# Reading a Helical Binder Against Methyltransferase I

The target is ribosomal RNA small subunit methyltransferase I from *Mycobacterium tuberculosis*. Its chosen site sets a mixed chemical problem: greasy patches lie beside acidic and basic side chains, with exposed loop backbone between them. A binder must cover the first, match the charges of the second and cope with the third.

The structures here are computed, and so are the outcomes: each reflects how favorably a structure prediction model judges a variant's interface, not a laboratory measurement.

Target sequence: MSSGRLLLGATPLGQPSDASPRLAAALATADVVAAEDTRRVRKLAKALDIRIGGRVVSLFDRVEALRVTALLDAINNGATVLVVSDAGTPVISDPGYRLVAACIDAGVSVTCLPGPSAVTTALVISGLPAEKFCFEGFAPRKGAARRAWLAELAEERRTCVFFESPRRLAACLNDAVEQLGGARPAAICRELTKVHEEVVRGSLDELAIWAAGGVLGEITVVVAGAAPHAELSSLIAQVEEFVAAGIRVKDACSEVAAAHPGVRTRQLYDAVLQSRRETGGPAQP

The starting design is an 85-residue minibinder that meets the target with two helices, called helix 1 and helix 2 below.

Starting binder sequence: DRVEREFRRRIRRALRMAGPAIRQNIEIMLEQYENDPDGRDVEEIVEEYKERLKKSLKAARRLMLEIVREYIRLKRRERRRRRRR

Structure prediction before any mutation:
């Protein structure tokens, strides 16, 4: 008899056939299935023609702390506990982290049944660099918090992936244009793996048009990283060429930024001002 | 003329997104019908579509006007520079 254990089961994003054979077996044989939405896991089991053999309990943010002790006790008594989210890999932006941490602290076996992830699916079909990336969770709901959060991402060199609700996407993209620059390349992935899957690629300005009237379905956003400092130095030289031709610095920054993906007008303007301080005012040693 | 070529390019790119946005607005209207085909008044659904389309067009207009303003500023500076020579 093996001791109890915790399994983290990755579930389909939209195609039941994306469920791994190991997930299917774990649904049938686990002593407890802890699910974010118990109706969804039962619907998945029905689609797979599987009878869930154990207890099904809810596990979502408000109740996770209450459930941890009981689930850990079950595992310590030899139970297999399977945690699933509504779709994809649990724990990422879904509940389960507290249980995982408690199990690790208790020396309990913890493993994942690999499978679908909206994050990696969106990343690889976005057409943006994927070797290094950040997952930033859900965009904040409130506008001020969201703008501050986007401002923190403005200098990130890696591709950024985040989730957003369809209702807030238009406002989120407008804030992203302002904070990251309208020329920044991005992709919007909606309804991944489903019948109406759509991937729209373009600059943030262009995607804001696409989203302005509203969107449907589950949204994953992929945004290109900021330009390297070496490229920024070249862009500063271009700005200074416009200025030498009589163009105001802010207007020149806007024009140069518009022509270069991943560069914001404000980013370039600040860089130009910094460059002028360094070249125009050095102390003479 | 580099300024004119870049202006035309940016306008074309903004316009390319308008079609997909309009198609999405229609898909939203059709999904509302399919989810409750006997429930809502057709004219109410059409009015929501009109509001969505209005937002899409407003966003496109805003971007294109921004591009036009930048073009005019740059062209005025070019003319000033040429006159000084």
């Amino acid at each position: 008899m093996s001791s109890g254990r915790l399994l983290l089961g990755a579930t389909p994003l939209g195609q039941p056939s994306d469920a791994s054979p190991r997930l299917a077996a774990a649904l049938a044989t686990a002593d407890v299935v802890a699910a974010e939405d118990t109706r969804r896991v039962r619907k998945l089991a029905k689609a797979l023609d599987i009878r869930i053999g154990g207890r099904v309990v809810s596990l979502f943010d408000r109740v996770e702390a209450l459930r941890v002790t009981a689930l850990l006790d079950a595992i310590n008594n030899g139970a297999t506990v399977l945690v699933v989210s509504d779709a994809g890999t649990p724990v990422i932006s879904d509940p389960g982290y507290r249980l995982v941490a408690a199990c690790i602290d208790a020396g309990v076996s913890v493993t994942c049944l690999p499978g679908p992830s909206a994050v990696t699916t969106a990343l690889v079909i976005s057409g943006l660099p994927a070797e290094k990336f950040c997952f930033e969770g859900f965009a904040p709901r409130k506008g001020a918090a969201r703008r501050a959060w986007l401002a923190e991402l403005a200098e990130e060199r890696r591709t950024c992936v985040f989730f957003e609700s369809p209702r807030r996407l238009a406002a989120c993209l407008n804030d992203a244009v302002e904070q990251l620059g309208g020329a920044r390349p991005a992709a919007i992935c909606r309804e991944l793996t489903k019948v109406h899957e759509e991937v729209v690629r373009g600059s943030l300005d262009e995607l804001a048009i696409w989203a302005a009237g509203g969107v449907l379905g589950e949204i994953t956003v992929v945004v290109a990283g900021a330009a390297p400092h070496a490229e920024l130095s070249s862009l500063i030289a271009q700005v200074e060429e416009f200025v030498a031709a009589g163009i105001r610095v802010k207007d020149a920054c806007s024009e140069v930024a518009a022509a270069h993906p991943g560069v914001r007008t404000r980013q370039l303007y600040d860089a130009v001002l910094q460059s002028r301080r360094e070249t125009g005012g050095p102390a003479q040693p | 003329d580099r300024v004119e070529r870049e202006f035309r390019r940016r306008i074309r790119r903004a316009l390319r997104m308008a079609g997909p946005a309009i198609r999405q607005n229609i898909e939203i209207m059709l999904e509302q019908y399919e989810n409750d085909p006997d429930g809502r008044d057709v004219e109410e659904i059409v009015e929501e579509y009109k509001e969505r389309l209005k937002k899409s067009l407003k966003a496109a207009r805003r971007l294109m006007l921004e591009i036009v303003r930048e073009y005019i500023r740059l062209k005025r500076r070019e003319r000033r520079r040429r006159r000084r020579r």

## 1. E31K/E70P

E31, on helix 1, packs against target L216. E70, on helix 2, hydrogen-bonds to target S254 but sits near the like-charged E255. The mutations make the first residue basic and the second a proline.

Predicted effect of E31K/E70P: unfavorable for binding. The starting design stays the best so far. Neither new residue is placed reliably enough to describe its contacts. Proline disrupts helices, which may contribute, but the two mutations are not separated.

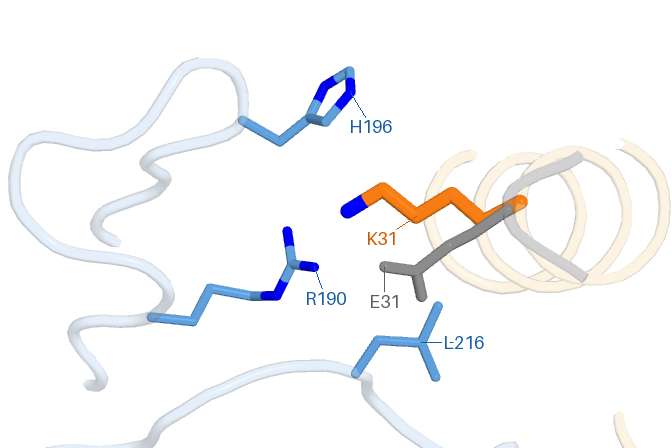
Close-up of E31K, with the old side chain gray, the new one orange and target residues R190, H196 and L216 blue. Throughout, dashed lines are the polar contacts of just the one model drawn; a bond that most other predictions lack is treated as absent in the text.

## 2. R77N

R77, on helix 2, hydrogen-bonds to the backbone of target G246 and packs on I247, but also lies close to the like-charged R248. The mutation replaces it with a shorter, neutral residue.

There is reason to expect that R77N makes binding to the target stronger, so the model's verdict carries this variant forward as the best design so far. N77 makes no steady target contact, and E70 loses its hydrogen bond to S254. The gain is therefore not one of added contacts; relief from the positive charge of R248 is a plausible reason.

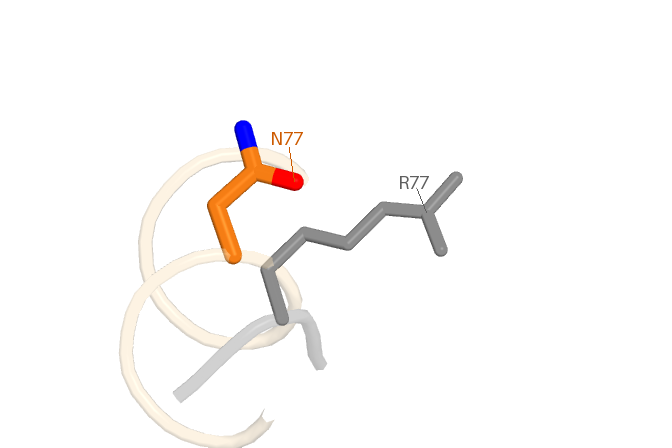
Close-up of R77N, with no target residue close enough to be drawn.

## 3. R13E

R13, on helix 1, packs on target E206 and forms a salt bridge with it. The mutation reverses the binder's charge.

Bottom line on R13E: much poorer predicted binding. The best design so far keeps R13. The pose of E13 is uncertain, but an acid facing acidic E206 would probably replace attraction with repulsion.

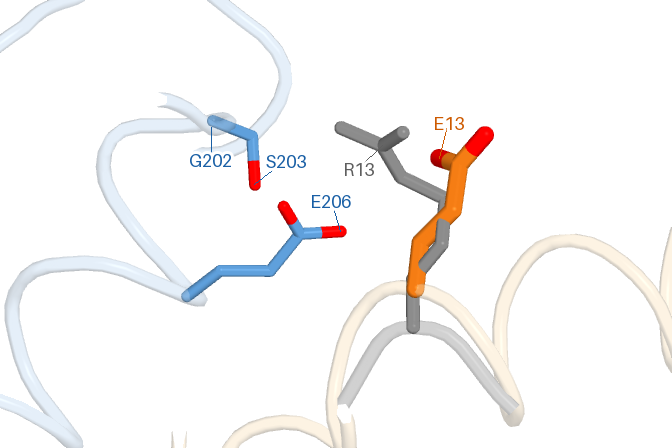
Close-up of R13E, with target residues G202, S203 and E206.

## 4. R10K/A21P/I28V

All three positions are on helix 1. R10 only grazes target D205, A21 packs on I209 and W210, and I28 packs on G214 and L216. The mutations keep the charge at 10, put proline at 21 and trim the side chain at 28.

If we introduce R10K/A21P/I28V, what the model expects us to see is far looser binding. The variant is set aside. None of the new side chains has a dependable pose. Proline within the helix is a reasonable suspect, though the combination cannot prove it.

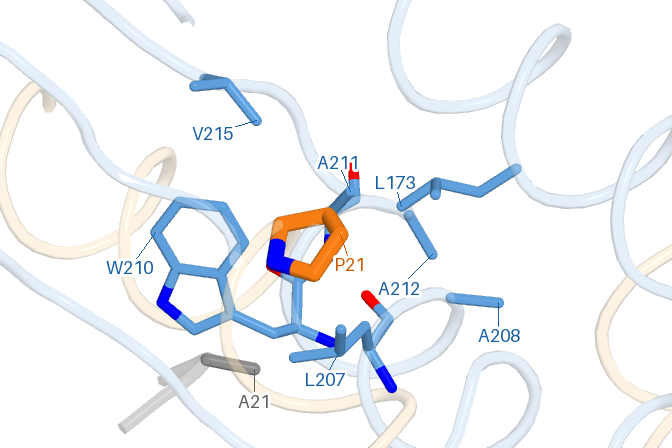
Close-up of A21P, with target residues L173, L207, A208, W210, A211, A212 and V215.

## 5. D1Y/S56Y

D1, in a terminal loop, has no steady target contact. S56, on helix 2, lightly touches target I209, A212 and G213. Both mutations introduce a large aromatic ring.

Predicted effect of D1Y/S56Y: strongly unfavorable for binding. The best design so far is unchanged. Neither tyrosine is confidently placed. Tyrosine's bulk may fit poorly where small S56 sits near the target, but D1Y is not ruled out as a contributor.

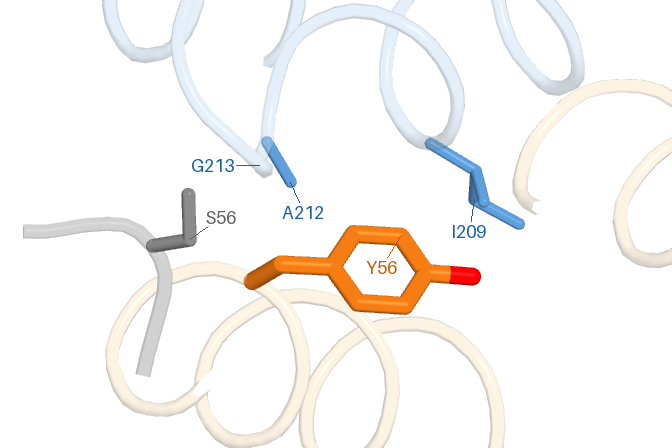
Close-up of S56Y, with target residues I209, A212 and G213.

## 6. M17F/A18L/Q24N

On helix 1, M17 packs on target V200, E206, I209 and W210, while A18 just reaches I209. Q24 hydrogen-bonds to the backbone of W210 and G214 and packs on W210 and V215. The mutations enlarge the side chains at 17 and 18 and shorten the one at 24.

There is reason to expect that M17F/A18L/Q24N makes binding to the target much stronger, on the model's reckoning, and this variant becomes the best design so far. F17 packs on V200, R201, E206 and I209; L18 now packs on I209. N24 keeps only the hydrogen bond to W210's backbone. E27 gains a salt bridge with R190, while A21 loses its packing on I209. Added hydrophobic surface may help, but credit belongs to the trio.

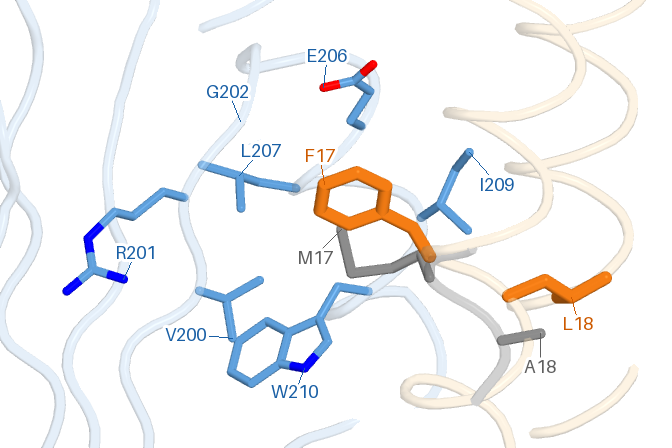
Close-up of M17F and A18L, with target residues V200, R201, G202, E206, L207, I209 and W210.

## 7. D38E/A59N

D38, in a loop, has no steady target contact. A59, on helix 2, packs on target I209. The mutations lengthen the acid at 38 and make position 59 polar.

Bottom line on D38E/A59N: much poorer predicted binding. The best design so far remains in place. E38 still touches nothing steadily, while N59 packs on A208 and I209 and hydrogen-bonds to A208's backbone. K55 gains packing on A212, but E27 loses its salt bridge with R190. That loss may matter, though the contacts do not fully explain so large a drop.

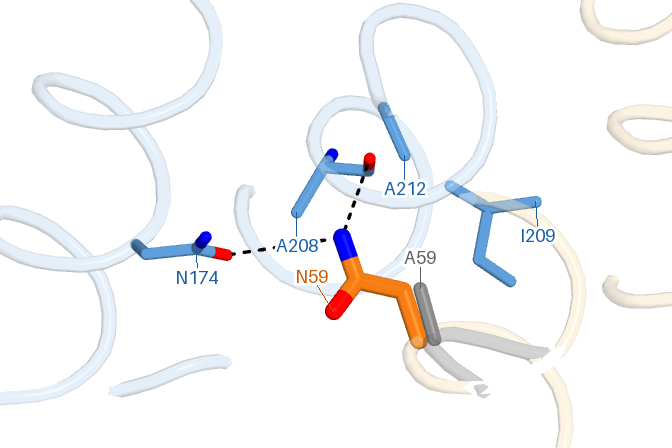
Close-up of A59N, with target residues N174, A208, I209 and A212.

## 8. Y49F/A59N/N77F

All three positions are on helix 2. Y49 and N77 make no steady target contact, and A59 packs on target I209. The mutations remove a hydroxyl at 49, add polarity at 59 and place an aromatic ring at 77.

If we introduce Y49F/A59N/N77F, what the model expects us to see is steady binding. The best design so far is retained. N59 hydrogen-bonds to N174 and to A208's backbone, and packs on A208, I209 and A212. K55 also packs on A212, but F77 only grazes I247. The extra contacts bring no predicted gain, and they do not show why.

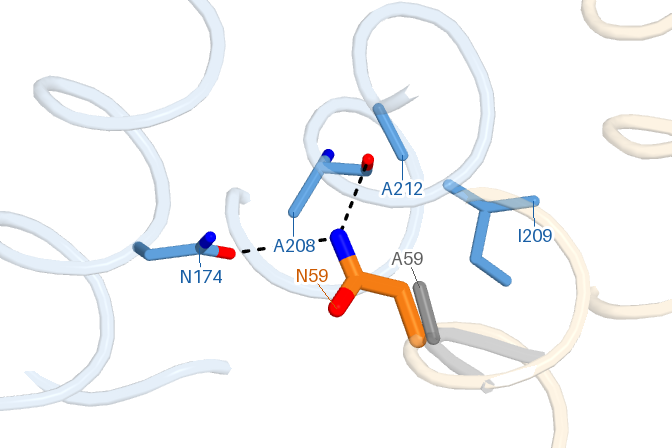
Close-up of A59N, with target residues N174, A208, I209 and A212.

## 9. I28V/A59N/N77F

I28, on helix 1, packs on target G214, V215 and L216. On helix 2, A59 packs on I209 and N77 has no steady contact. The mutations trim 28, make 59 polar and make 77 aromatic.

Predicted effect of I28V/A59N/N77F: strongly unfavorable for binding. The variant is not carried forward. Yet V28 keeps all three contacts, N59 packs on A208 and I209 and hydrogen-bonds to A208's backbone, F77 packs on F242 and I247, and K55 gains A212. The contacts leave this result unexplained.

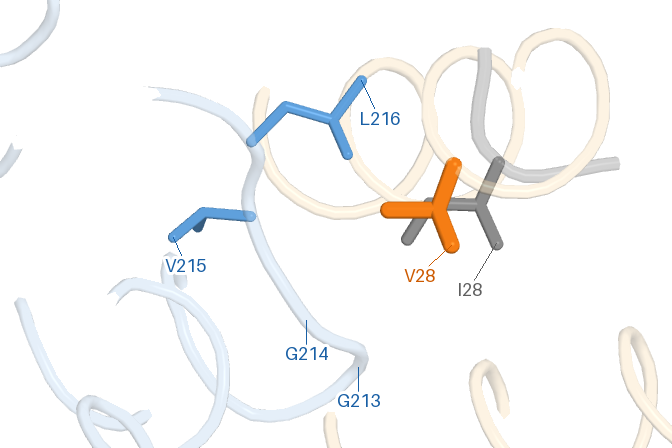
Close-up of I28V, with target residues G213, G214, V215 and L216.

## 10. E66K/N77F

E66, on helix 2, lies near the like-charged target D205; N77 still makes no steady contact. The mutations reverse the charge at 66 and put an aromatic ring at 77.

There is reason to expect that E66K/N77F makes binding to the target stronger, again as a prediction, and it becomes the best design so far. K66 forms a salt bridge with D205, and F77 packs on E241, F242 and A245. E70 gains packing on E255, and R84 a hydrogen bond to A244's backbone. Swapping repulsion for attraction at D205 is a likely contributor, but the pair shares the credit.

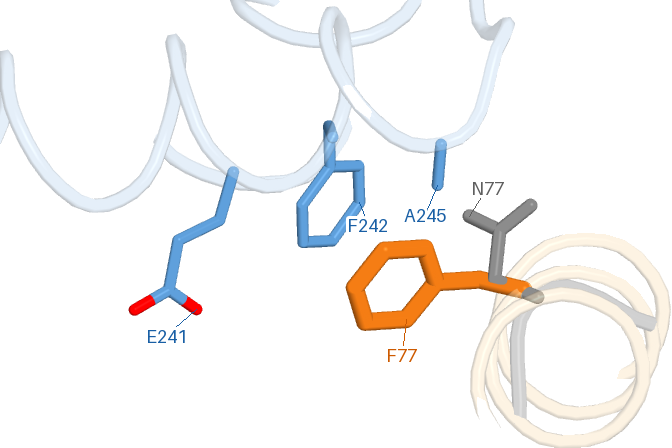
Close-up of N77F, with target residues E241, F242 and A245.

## 11. E31Y/R80V

E31, on helix 1, packs on target L216. R80, on helix 2, brushes A245, G246 and I247. Both mutations remove charge.

Bottom line on E31Y/R80V: predicted binding is essentially unaffected. The best design so far stays. Y31 still packs on L216, while V80 lightly touches only A245. The preserved L216 contact fits the small net change.

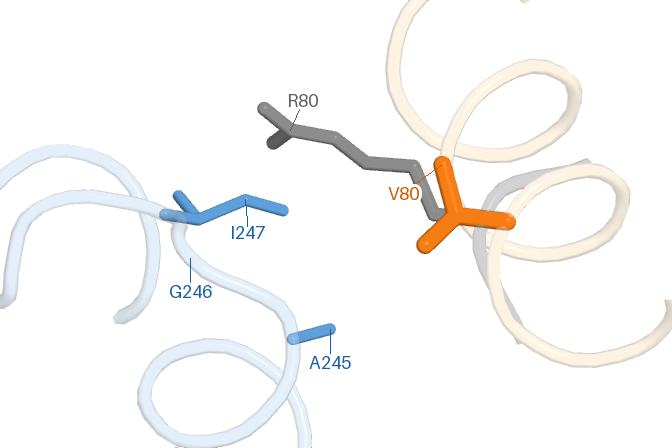
Close-up of R80V, with target residues A245, G246 and I247.

## 12. A59N/R79A

On helix 2, A59 packs on target I209, while R79 has no steady target contact. The mutations add polarity at 59 and remove charge at 79.

If we introduce A59N/R79A, what the model expects us to see is looser binding. The best design so far keeps both original residues. N59 hydrogen-bonds to N174 and A208's backbone and packs on A208, I209 and A212; K55 gains A212, and A79 touches nothing steadily. More contacts accompany a worse prediction, without an evident reason.

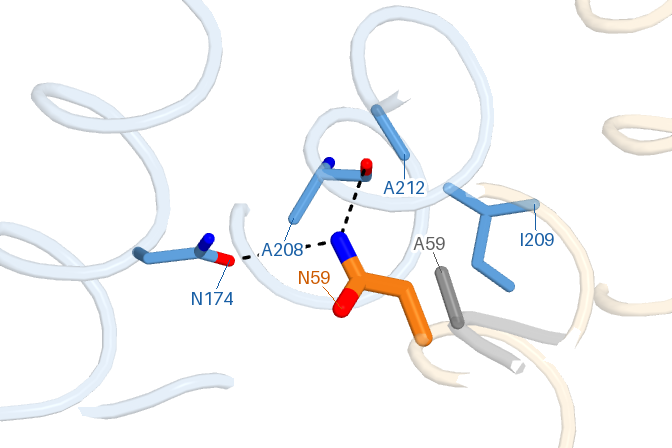
Close-up of A59N, with target residues N174, A208, I209 and A212.

## 13. R2E

R2, near the start of helix 1, makes no steady target contact. The mutation reverses its charge.

Predicted effect of R2E: neutral for binding. The best design so far is unchanged. E2 also lacks a steady contact, which probably explains the indifference.

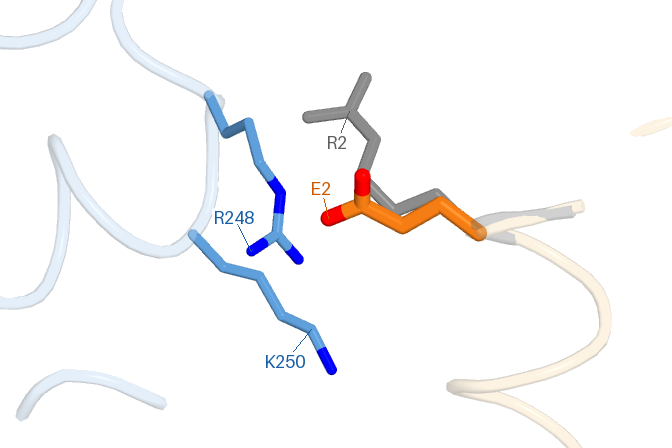
Close-up of R2E, with target residues R248 and K250.

## 14. I11M/I28V

Both positions are on helix 1. I11 has no steady target contact; I28 packs on target G214, V215 and L216. The mutations exchange one hydrophobic side chain for another.

There is reason to expect that I11M/I28V makes binding to the target neither stronger nor weaker, by the model's estimate. The best design so far stays. M11 remains without steady contact, V28 keeps all three of its own, and A21 gains packing on I209. Similar hydrophobic character may explain the tolerance.

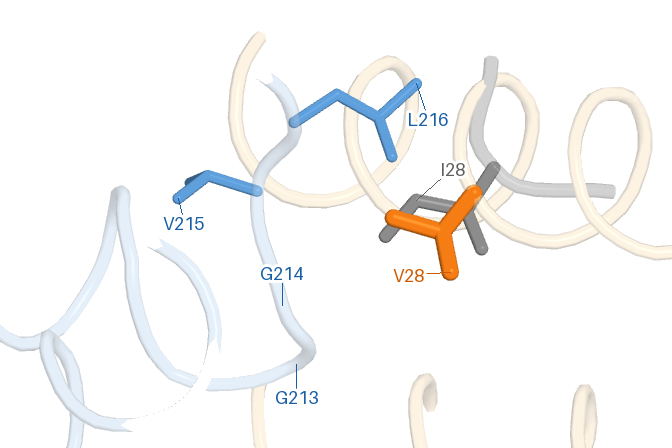
Close-up of I28V, with target residues G213, G214, V215 and L216.

## 15. F17M

F17, on helix 1, packs on target V200, E206 and I209. The mutation exchanges its aromatic ring for a flexible, still hydrophobic side chain.

Bottom line on F17M: predicted binding is about the same, so F17 stays. M17 keeps all three contacts, although R84 loses its hydrogen bond to A244's backbone. Hydrophobic character seems to matter more here than aromaticity.

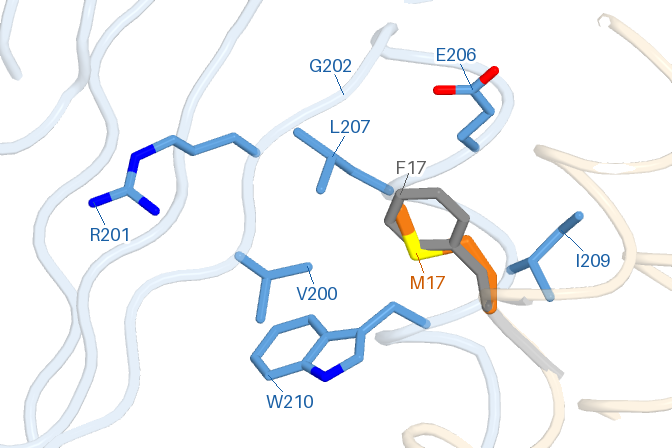
Close-up of F17M, with target residues V200, R201, G202, E206, L207, I209 and W210.

## The overall best design

The overall best is the E66K/N77F variant, which also carries M17F/A18L/Q24N. It is predicted to bind far better than the starting design.

Final binder sequence: DRVEREFRRRIRRALRFLGPAIRNNIEIMLEQYENDPDGRDVEEIVEEYKERLKKSLKAARRLMLKIVREYIRLKRFERRRRRRR

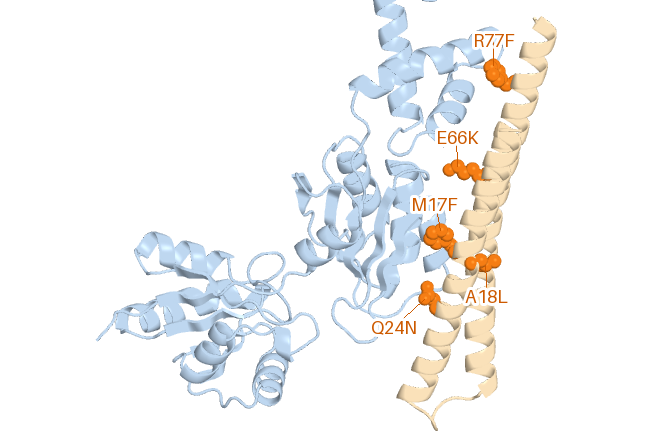
The whole final complex, with the target pale blue, the binder pale orange and the side chains that differ from the start shown as orange spheres.

## What this target wants from a binder

The predictions favor a hydrophobic residue at 17, facing target V200 and I209; phenylalanine and methionine serve about equally. Beside it, basic R13 answers acidic E206, and reversing that charge is the clearest thing to avoid. Position 28 suits a hydrophobic side chain against G214, V215 and L216. Valine there is tolerated alongside I11M, though it also appears in two much poorer combinations.

On helix 2, a basic residue at 66 suits D205. At 77, losing arginine near R248 is favored, and phenylalanine can cover F242 and A245, but its benefit varies with its companions. Small A59 is the safer choice against I209: asparagine adds contacts yet never improves a prediction, always in company with other mutations. Proline at 21 or 70 and tyrosine at 56 also look risky, though none was tested alone.

The broader lesson is to match charge, keep the greasy contacts covered, and not mistake a longer list of contacts for a better predicted interface.